Mutating an antibody against a Trinickia symbiotica monooxygenase

The surface this antibody Fv covers on the antibiotic biosynthesis monooxygenase of Trinickia symbiotica spans helices and strands, mixing acidic side chains, lysines and hydrophobic patches. Every structure and effect described here is a computed prediction, not a measurement.

Target: MNNSLLNYTVLVEFRIKPEGLAKFESLAAEAAQVSVANEPGCQRYDILHDRNDPCRVLLYEIYADEEAFNAHLDASHTKSFLAAIKDLVESQKKGQRLVRIGANGKDV

Starting antibody: VH: EVQLVESGGGVVQPGGSLRLSCVASGFTSNKQASNWVRQAPGKGLEWVAFVRYGSKSRYYAESVRGRFTISRDDSKNTVFLQMDSLRPEDTAIYYCAKNPGGSGDYGGPSDLDHWGQGTLVTVSS VL: QSALTQPASVSGSPGQSITISCTGTTSDVGGFFFASWYQQHPGKAPKAIIFDVDKRPSGISNRFSGSKFGNTASLTISGLQAEDEADYYCAADANGTTVLFGGGTKVTVL

Folding the sequences together gives this model.
């Protein structure tokens, strides 16, 4: 397998309180947009939810390397996002750090 | 074998300065985040400062903000704590502690998987 | 000042199970409470025993287990042994950039 795509990939899962879901989605959309726009090392930031349970939300994030992810964690927009969602989150699974060993896609 | 060795502790008068060093060895990379944690005699653990690999941001406990400076020299696997305007309440054992880096599943600054032996700082007149 | 509250002491007899609680506030930890636990024997450096609520580092006995419910994390020591007599500290991240420690719990083995 070709290892040329050894990115620093992060997968985070939240369970969002139902009454906070709309606000969480708005805040997450802003965080994703700002991260991709303002962080040279943030290559992708997708917001997903379970098709059958909208309160189960996943963030699929790709950074150039660990240093880029550390810069993301230190960014003011990231700290603001995490502070703003504290009361909206019912629970969270610890973010997974992954190596993306393949990537394929079509323009949409 | 992973080791963290602190040095630079000693006895100093109030208002004085000390510089602590923490040299790391045996790690597979130099990309760990680094913390200083202190423990006054007979007291609990108190977090002091934190810095991530590759970041310009530095984080401090309120009790030391403006007086202490954390820095790192990744080419030498060394973390420093510059302590200025020292007070008697800064008397403590100072531990260097590191978070997992690189391939670990751990991501937060509170995941302190490696600790040094500590170096004693005594501030007395 | 600290947001993490632990009991000052817990005691048990050899062979029993004990549980140490660590409670944070929503303002400090929110829904992100990923507690870690540290054991410290007198005169020694702290040693990590639990990460990420319930993960044991390599070399840590399976007598140590962790759990969480809401903003309360728990460390359970089963089959209590004399060498478990130590101070135990919980820790958690605050906003991903700073660390909160609990006040510590002295475990006494009777």
């Amino acid at each position: 397998m070709n290892n040329s795509l050894l990115n620093y990939t992060v997968l985070v899962e939240f369970r969002i309180k139902p009454e906070g879901l709309a606000k969480f989605e708005s805040l997450a959309a802003e965080a994703a947009q700002v991260s991709v726009a303002n962080e040279p090392g943030c290559q992708r930031y997708d917001i997903l939810h379970d098709r059958n349970d909208p309160c189960r939300v996943l963030l699929y994030e790709i950074y150039a390397d660990e240093e880029a992810f550390n810069a993301h964690l230190d960014a003011s927009h990231t700290k603001s996002f995490l502070a703003a969602i504290k009361d909206l989150v019912e629970s969270q699974k610890k973010g997974q750090r992954l190596v993306r060993i393949g990537a394929n896609g079509k323009d949409v | 074998e992973v080791q963290l060795v602190e040095s630079g502790g000693g006895v100093v008068q109030p208002g004085g300065s000390l510089r602590l060093s923490c040299v790391a060895s045996g790690f597979t990379s130099n990309k760990q985040a680094s913390n200083w944690v202190r423990q006054a005699p007979g007291k609990g653990l108190e977090w002091v400062a934190f810095v991530r690999y590759g970041s310009k941001s530095r984080y401090y406990a309120e009790s030391v903000r403006g007086r202490f400076t954390i820095s790192r020299d990744d080419s030498k696997n060394t973390v420093f704590l510059q302590m200025d305007s020292l007070r008697p309440e800064d008397t403590a054992i100072y531990y260097c502690a590191k978070n997992p880096g690189g391939s670990g599943d751990y991501g937060g600054p509170s995941d302190l998987d490696h600790w040094g032996q500590g170096t004693l700082v005594t501030v007395s007149s | 000042q600290s947001a993490l509250t632990q009991p000052a002491s817990v005691s048990g007899s050899p062979g029993q199970s004990i549980t140490i609680s660590c409670t944070g506030t929503t303002s400090d930890v929110g829904g992100f409470f990923f507690a870690s636990w540290y054991q410290q024997h007198p005169g020694k450096a702290p040693k990590a025993i639990i990460f990420d609520v319930d993960k044991r580092p390599s070399g840590i006995s399976n007598r140590f287990s962790g759990s969480k419910f809401g903003n309360t994390a728990s460390l359970t020591i089963s089959g209590l042994q004399a060498e478990d007599e130590a101070d135990y500290y919980c820790a958690a991240d605050a906003n991903g950039t700073t660390v909160l420690f609990g006040g510590g719990t002295k475990v006494t083995v009777l």

Numbering is sequential along each chain. Antibody residues are marked heavy or light, and all others belong to the target. Each step mutates the parent sequence, the best design so far.

Q: Heavy Ser55 hydrogen-bonds to Asp74, and heavy Ser57 rests against it. Does mutating both to Tyr weaken binding?

A: Yes, predicted binding falls sharply, so the parent stays. No reliable pose emerges, but two rings may crowd a site that accommodates serines.

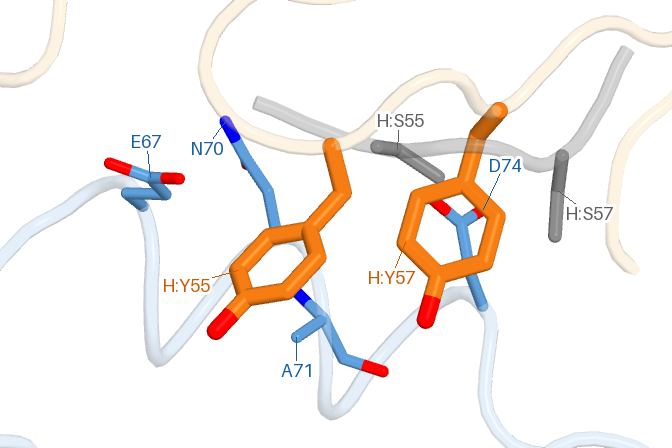
Heavy Ser55 and Ser57 to Tyr near Asn70 and Asp74, with old side chains gray, new ones orange and target residues blue. The close-ups each come from a single predicted structure, whose polar contacts are dashed; the text follows the consensus of the predictions, so the two can differ.

Q: Heavy Gly54 grazes Glu67, heavy Ser57 touches Asp74, and light Phe34 lies against Gln92, Lys93 and Lys94. Does mutating them to Arg, His and Tyr, respectively, improve binding?

A: No, predicted binding is far worse. The antibody's placement is uncertain, so contacts cannot identify the cause.

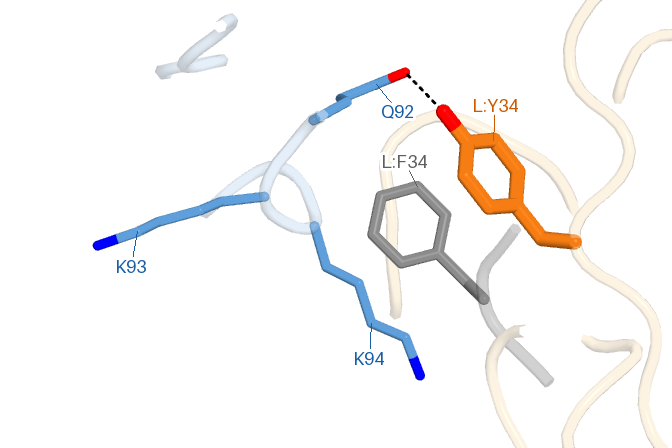
Light Phe34 to Tyr beside Gln92, Lys93 and Lys94.

Q: Heavy Gly102 makes a backbone hydrogen bond to Glu66, and light Asn95 hydrogen-bonds to Lys86. Which binds more tightly, the parent or a variant with heavy Gly102 to Asp and light Asn95 to Thr?

A: Neither; they are predicted to be about equal, and the parent stays. Heavy Asp102 approaches the similarly charged Glu66, while light Thr95 makes no lasting contact. The original bonds may contribute little.

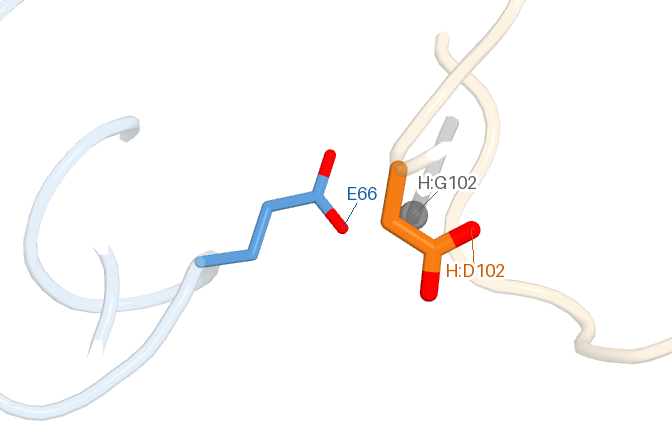
Heavy Gly102 to Asp beside Glu66.

Q: Heavy Gly101 brushes Glu66, light Gly30 brushes Lys86, and light Asp52 leans on Lys94. Is mutating them to Arg, Tyr and Leu, respectively, predicted to strengthen or weaken binding?

A: To weaken it greatly, leaving no dependable pose. Added bulk or the loss of an acid beside Lys94 could be responsible.

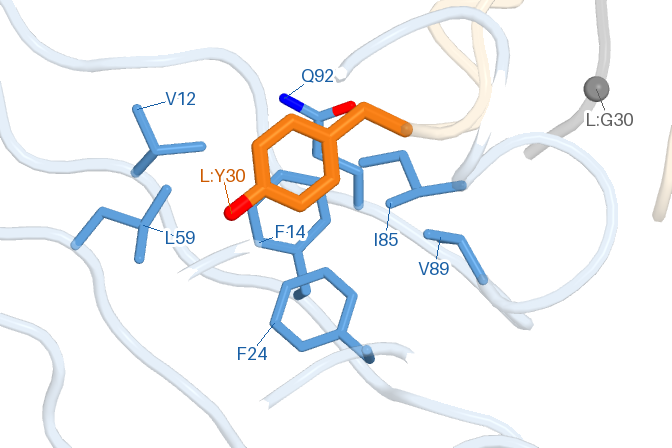
Light Gly30 to Tyr near Phe14, Ile85 and Val89.

Q: Heavy Gly101 skims Glu66, heavy Asp105 skims Lys94, Gly95 and Arg97, and light Gly31 skims Lys86 and nearby residues. What happens if they become Arg, Gly and Lys, respectively?

A: Predicted binding improves, and this becomes the parent sequence. Heavy Arg101 forms a salt bridge with Glu66. Light Lys31 forms another with Asp87 and a backbone hydrogen bond to Lys86, despite sitting near positive Lys17. Heavy Tyr106 gains contacts with Glu61 and His72, while light Ser27 loses Lys86 and light Phe32 loses Phe14 and Ile85. Charge pairing and a more pliable heavy loop may both help, though no mutation is isolated.

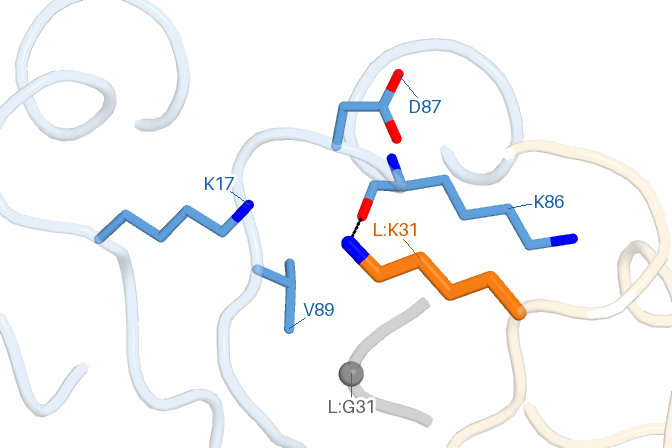
Light Gly31 to Lys near Lys17, Lys86 and Asp87.

Q: Heavy Gly102 now just reaches Tyr8 and Arg97. Would a variant ordered with only heavy Gly102 to Asp bind better or worse?

A: Neither; predicted binding is about the same, so the parent stays. The Asp hydrogen-bonds to Tyr8 and contacts Arg97, gains perhaps offset by repulsion from Glu66.

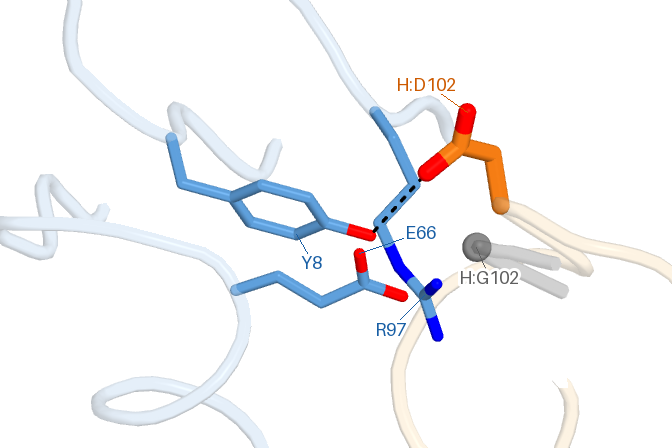
Heavy Gly102 to Asp among Tyr8, Glu66 and Arg97.

Q: The backbone of heavy Ser103 hydrogen-bonds to Arg97, and heavy Asp111 forms a salt bridge with Lys94. Do heavy Ser103 to Tyr and heavy Asp111 to Lys weaken binding?

A: Yes, the predicted loss is large, with no trustworthy pose. Reversing the charge facing Lys94 is a plausible cause, though the ring may contribute.

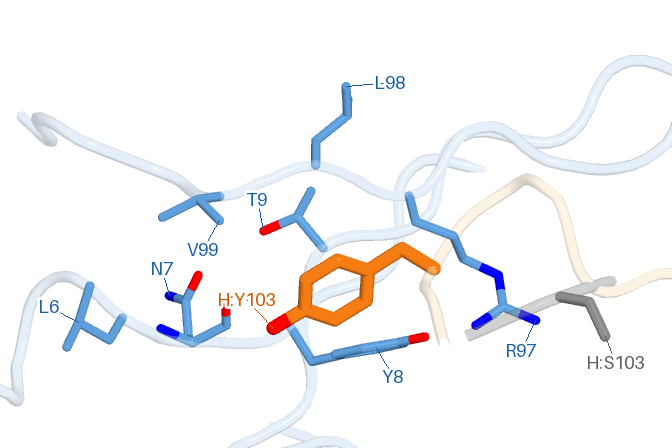
Heavy Ser103 to Tyr near Tyr8 and Arg97.

Q: The backbone of heavy Gly104 also bonds to Arg97, and light Phe34 still covers Gln92 through Lys94. Do heavy Gly104 to Glu and light Phe34 to Gln improve binding?

A: No, computed binding is much weaker and the pose unresolved. Losing either glycine's flexibility or the aromatic packing could explain it.

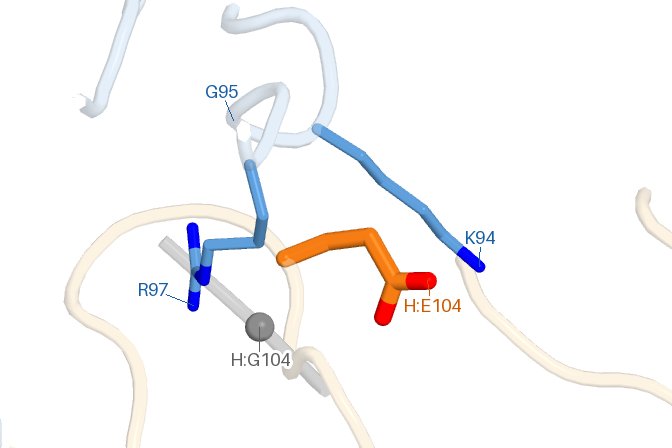
Heavy Gly104 to Glu near Lys94, Gly95 and Arg97.

Q: Light Gly96 has no consistent target contact. Which binds more tightly, light Gly96 to Ile or the parent?

A: The variant is predicted to, and it becomes the parent sequence. The Ile nestles against Leu73, Lys79 and Leu82. Light Ala94 gains a backbone hydrogen bond to Lys86, while light Thr97 leaves Lys79. Covering the two leucines with a hydrophobic side chain probably explains the gain.

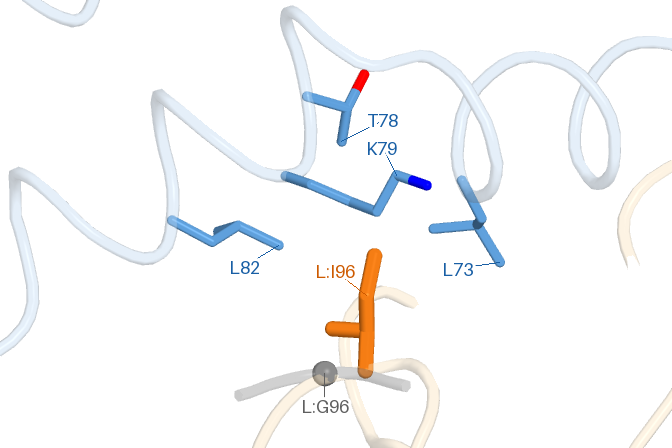
Light Gly96 to Ile near Leu73, Lys79 and Leu82.

Q: Heavy Gly102 grazes Arg97, and heavy Gly107 grazes Lys94. Is mutating them to Asp and Glu, respectively, predicted to strengthen or weaken binding?

A: To strengthen it, and both are carried forward. Heavy Glu107 lies along Lys94 and hydrogen-bonds to the Gly95 backbone. Heavy Asp102 bonds to Tyr8, again near Glu66. Light Asp52 gains a salt bridge with Lys94, though light Asp28 nears acidic Asp87. Since heavy Asp102 alone is neutral in an earlier parent, the Glu likely matters more, but the two may cooperate.

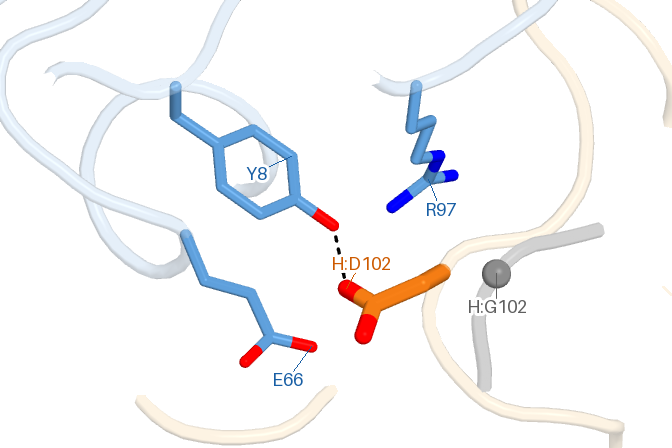
Heavy Gly102 to Asp with Tyr8, Glu66 and Arg97.

Q: Heavy Gly54 brushes Glu67, and light Asp28 rests on Lys86 near Asp87. What happens with heavy Gly54 to Ser and light Asp28 to Glu?

A: Predicted binding gets much weaker. Heavy Ser54 contacts Glu67 and bonds to Asn70, but heavy Tyr53 loses its own Asn70 bond. Light Glu28 finds no stable partner, light Lys31 loses its salt bridge, and heavy Tyr106 leaves Thr78. Even modest substitutions seem able to unsettle neighbouring contacts.

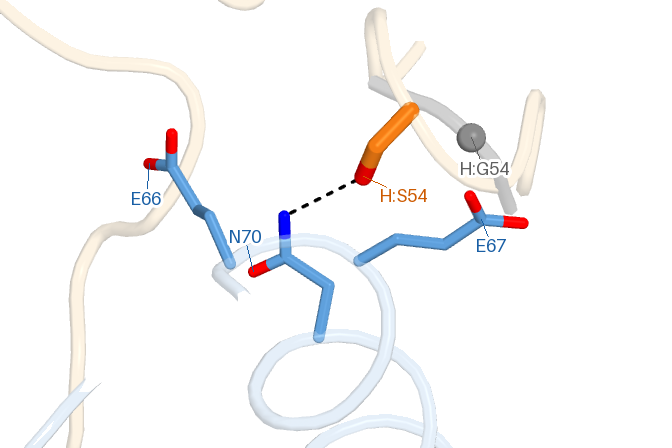
Heavy Gly54 to Ser near Glu67 and Asn70.

Q: Heavy Arg52 touches Asn70 and Leu73 and pairs with Asp74; light Lys31 touches Lys86 and pairs with Asp87. Would a variant ordered with heavy Arg52 to Tyr and light Lys31 to Val bind better or worse?

A: Far worse, by prediction, with no settled pose. Removing two salt bridges is the likely reason.

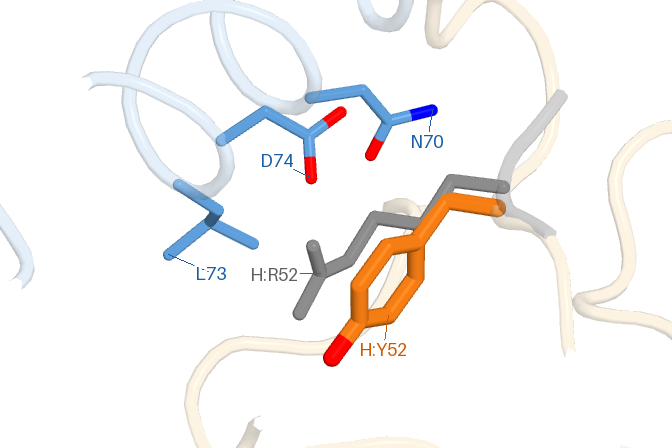
Heavy Arg52 to Tyr near Asn70, Leu73 and Asp74.

Q: Heavy Gly105 skims Val10, Val12, Phe69, Leu73 and Gly95. Heavy Tyr106 sits among Val12, Leu73, Thr78 and Leu82, hydrogen-bonding to Glu61 and His72. Light Lys31 pairs with Asp87. Does mutating these three to Glu, Ser and Phe, respectively, weaken binding?

A: Yes, predicted binding drops steeply and the pose is unclear. A charge near hydrophobic residues, a missing ring and a lost salt bridge could each hurt.

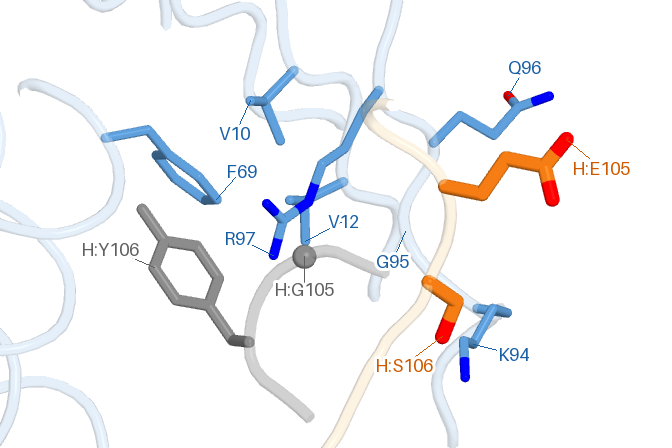
Heavy Gly105 to Glu and heavy Tyr106 to Ser near Val10, Val12 and Phe69.

Q: Heavy Gly105 makes only glancing contact with that largely hydrophobic patch. Does heavy Gly105 to Leu alone improve binding?

A: No, predicted binding is far worse. The Leu contacts Phe69, Gly95 and Arg97, but heavy Gly104 loses its Arg97 bond, heavy Glu107 loses its Gly95 bond, and heavy Tyr106 leaves Thr78. The bulk probably displaces the loop.

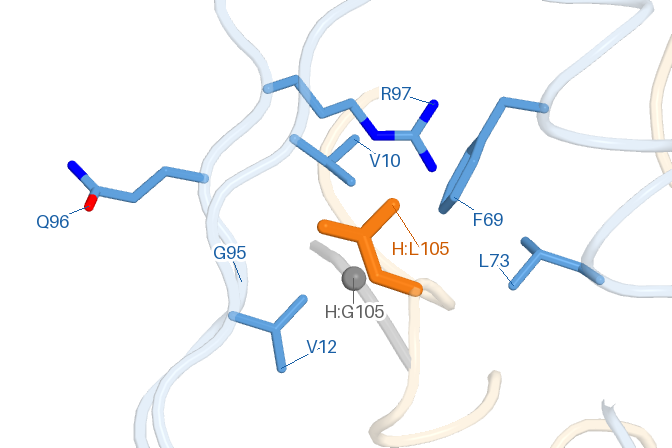
Heavy Gly105 to Leu near Phe69, Gly95 and Arg97.

The best design combines heavy Arg101, Asp102, Gly105 and Glu107 with light Lys31 and Ile96, and is predicted to bind far better than the start.

Final antibody: VH: EVQLVESGGGVVQPGGSLRLSCVASGFTSNKQASNWVRQAPGKGLEWVAFVRYGSKSRYYAESVRGRFTISRDDSKNTVFLQMDSLRPEDTAIYYCAKNPRDSGGYEGPSDLDHWGQGTLVTVSS VL: QSALTQPASVSGSPGQSITISCTGTTSDVGKFFFASWYQQHPGKAPKAIIFDVDKRPSGISNRFSGSKFGNTASLTISGLQAEDEADYYCAADANITTVLFGGGTKVTVL

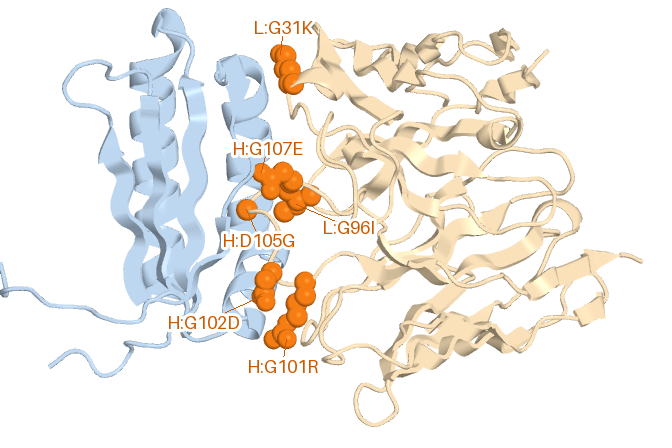
The final complex, with the target pale blue, the antibody pale orange and mutated side chains as orange spheres.

The predictions favor complementary charges: heavy Arg52, heavy Arg101 and light Lys31 facing Asp74, Glu66 and Asp87, and acids at heavy 107, heavy 111 and light 52 around Lys94. They also favor hydrophobic light Ile96 against Leu73 and Leu82, aromatic heavy Tyr106 reaching Glu61 and His72, and light Phe34 over Gln92 through Lys94.

They disfavor losing salt bridges, enlarging the small residues at heavy 54, 55 and 57, and replacing the glycines at heavy 104 and 105. Single mutations support light Ile96 and heavy Gly105; the other preferences are inferred from modelled contacts and combined mutations.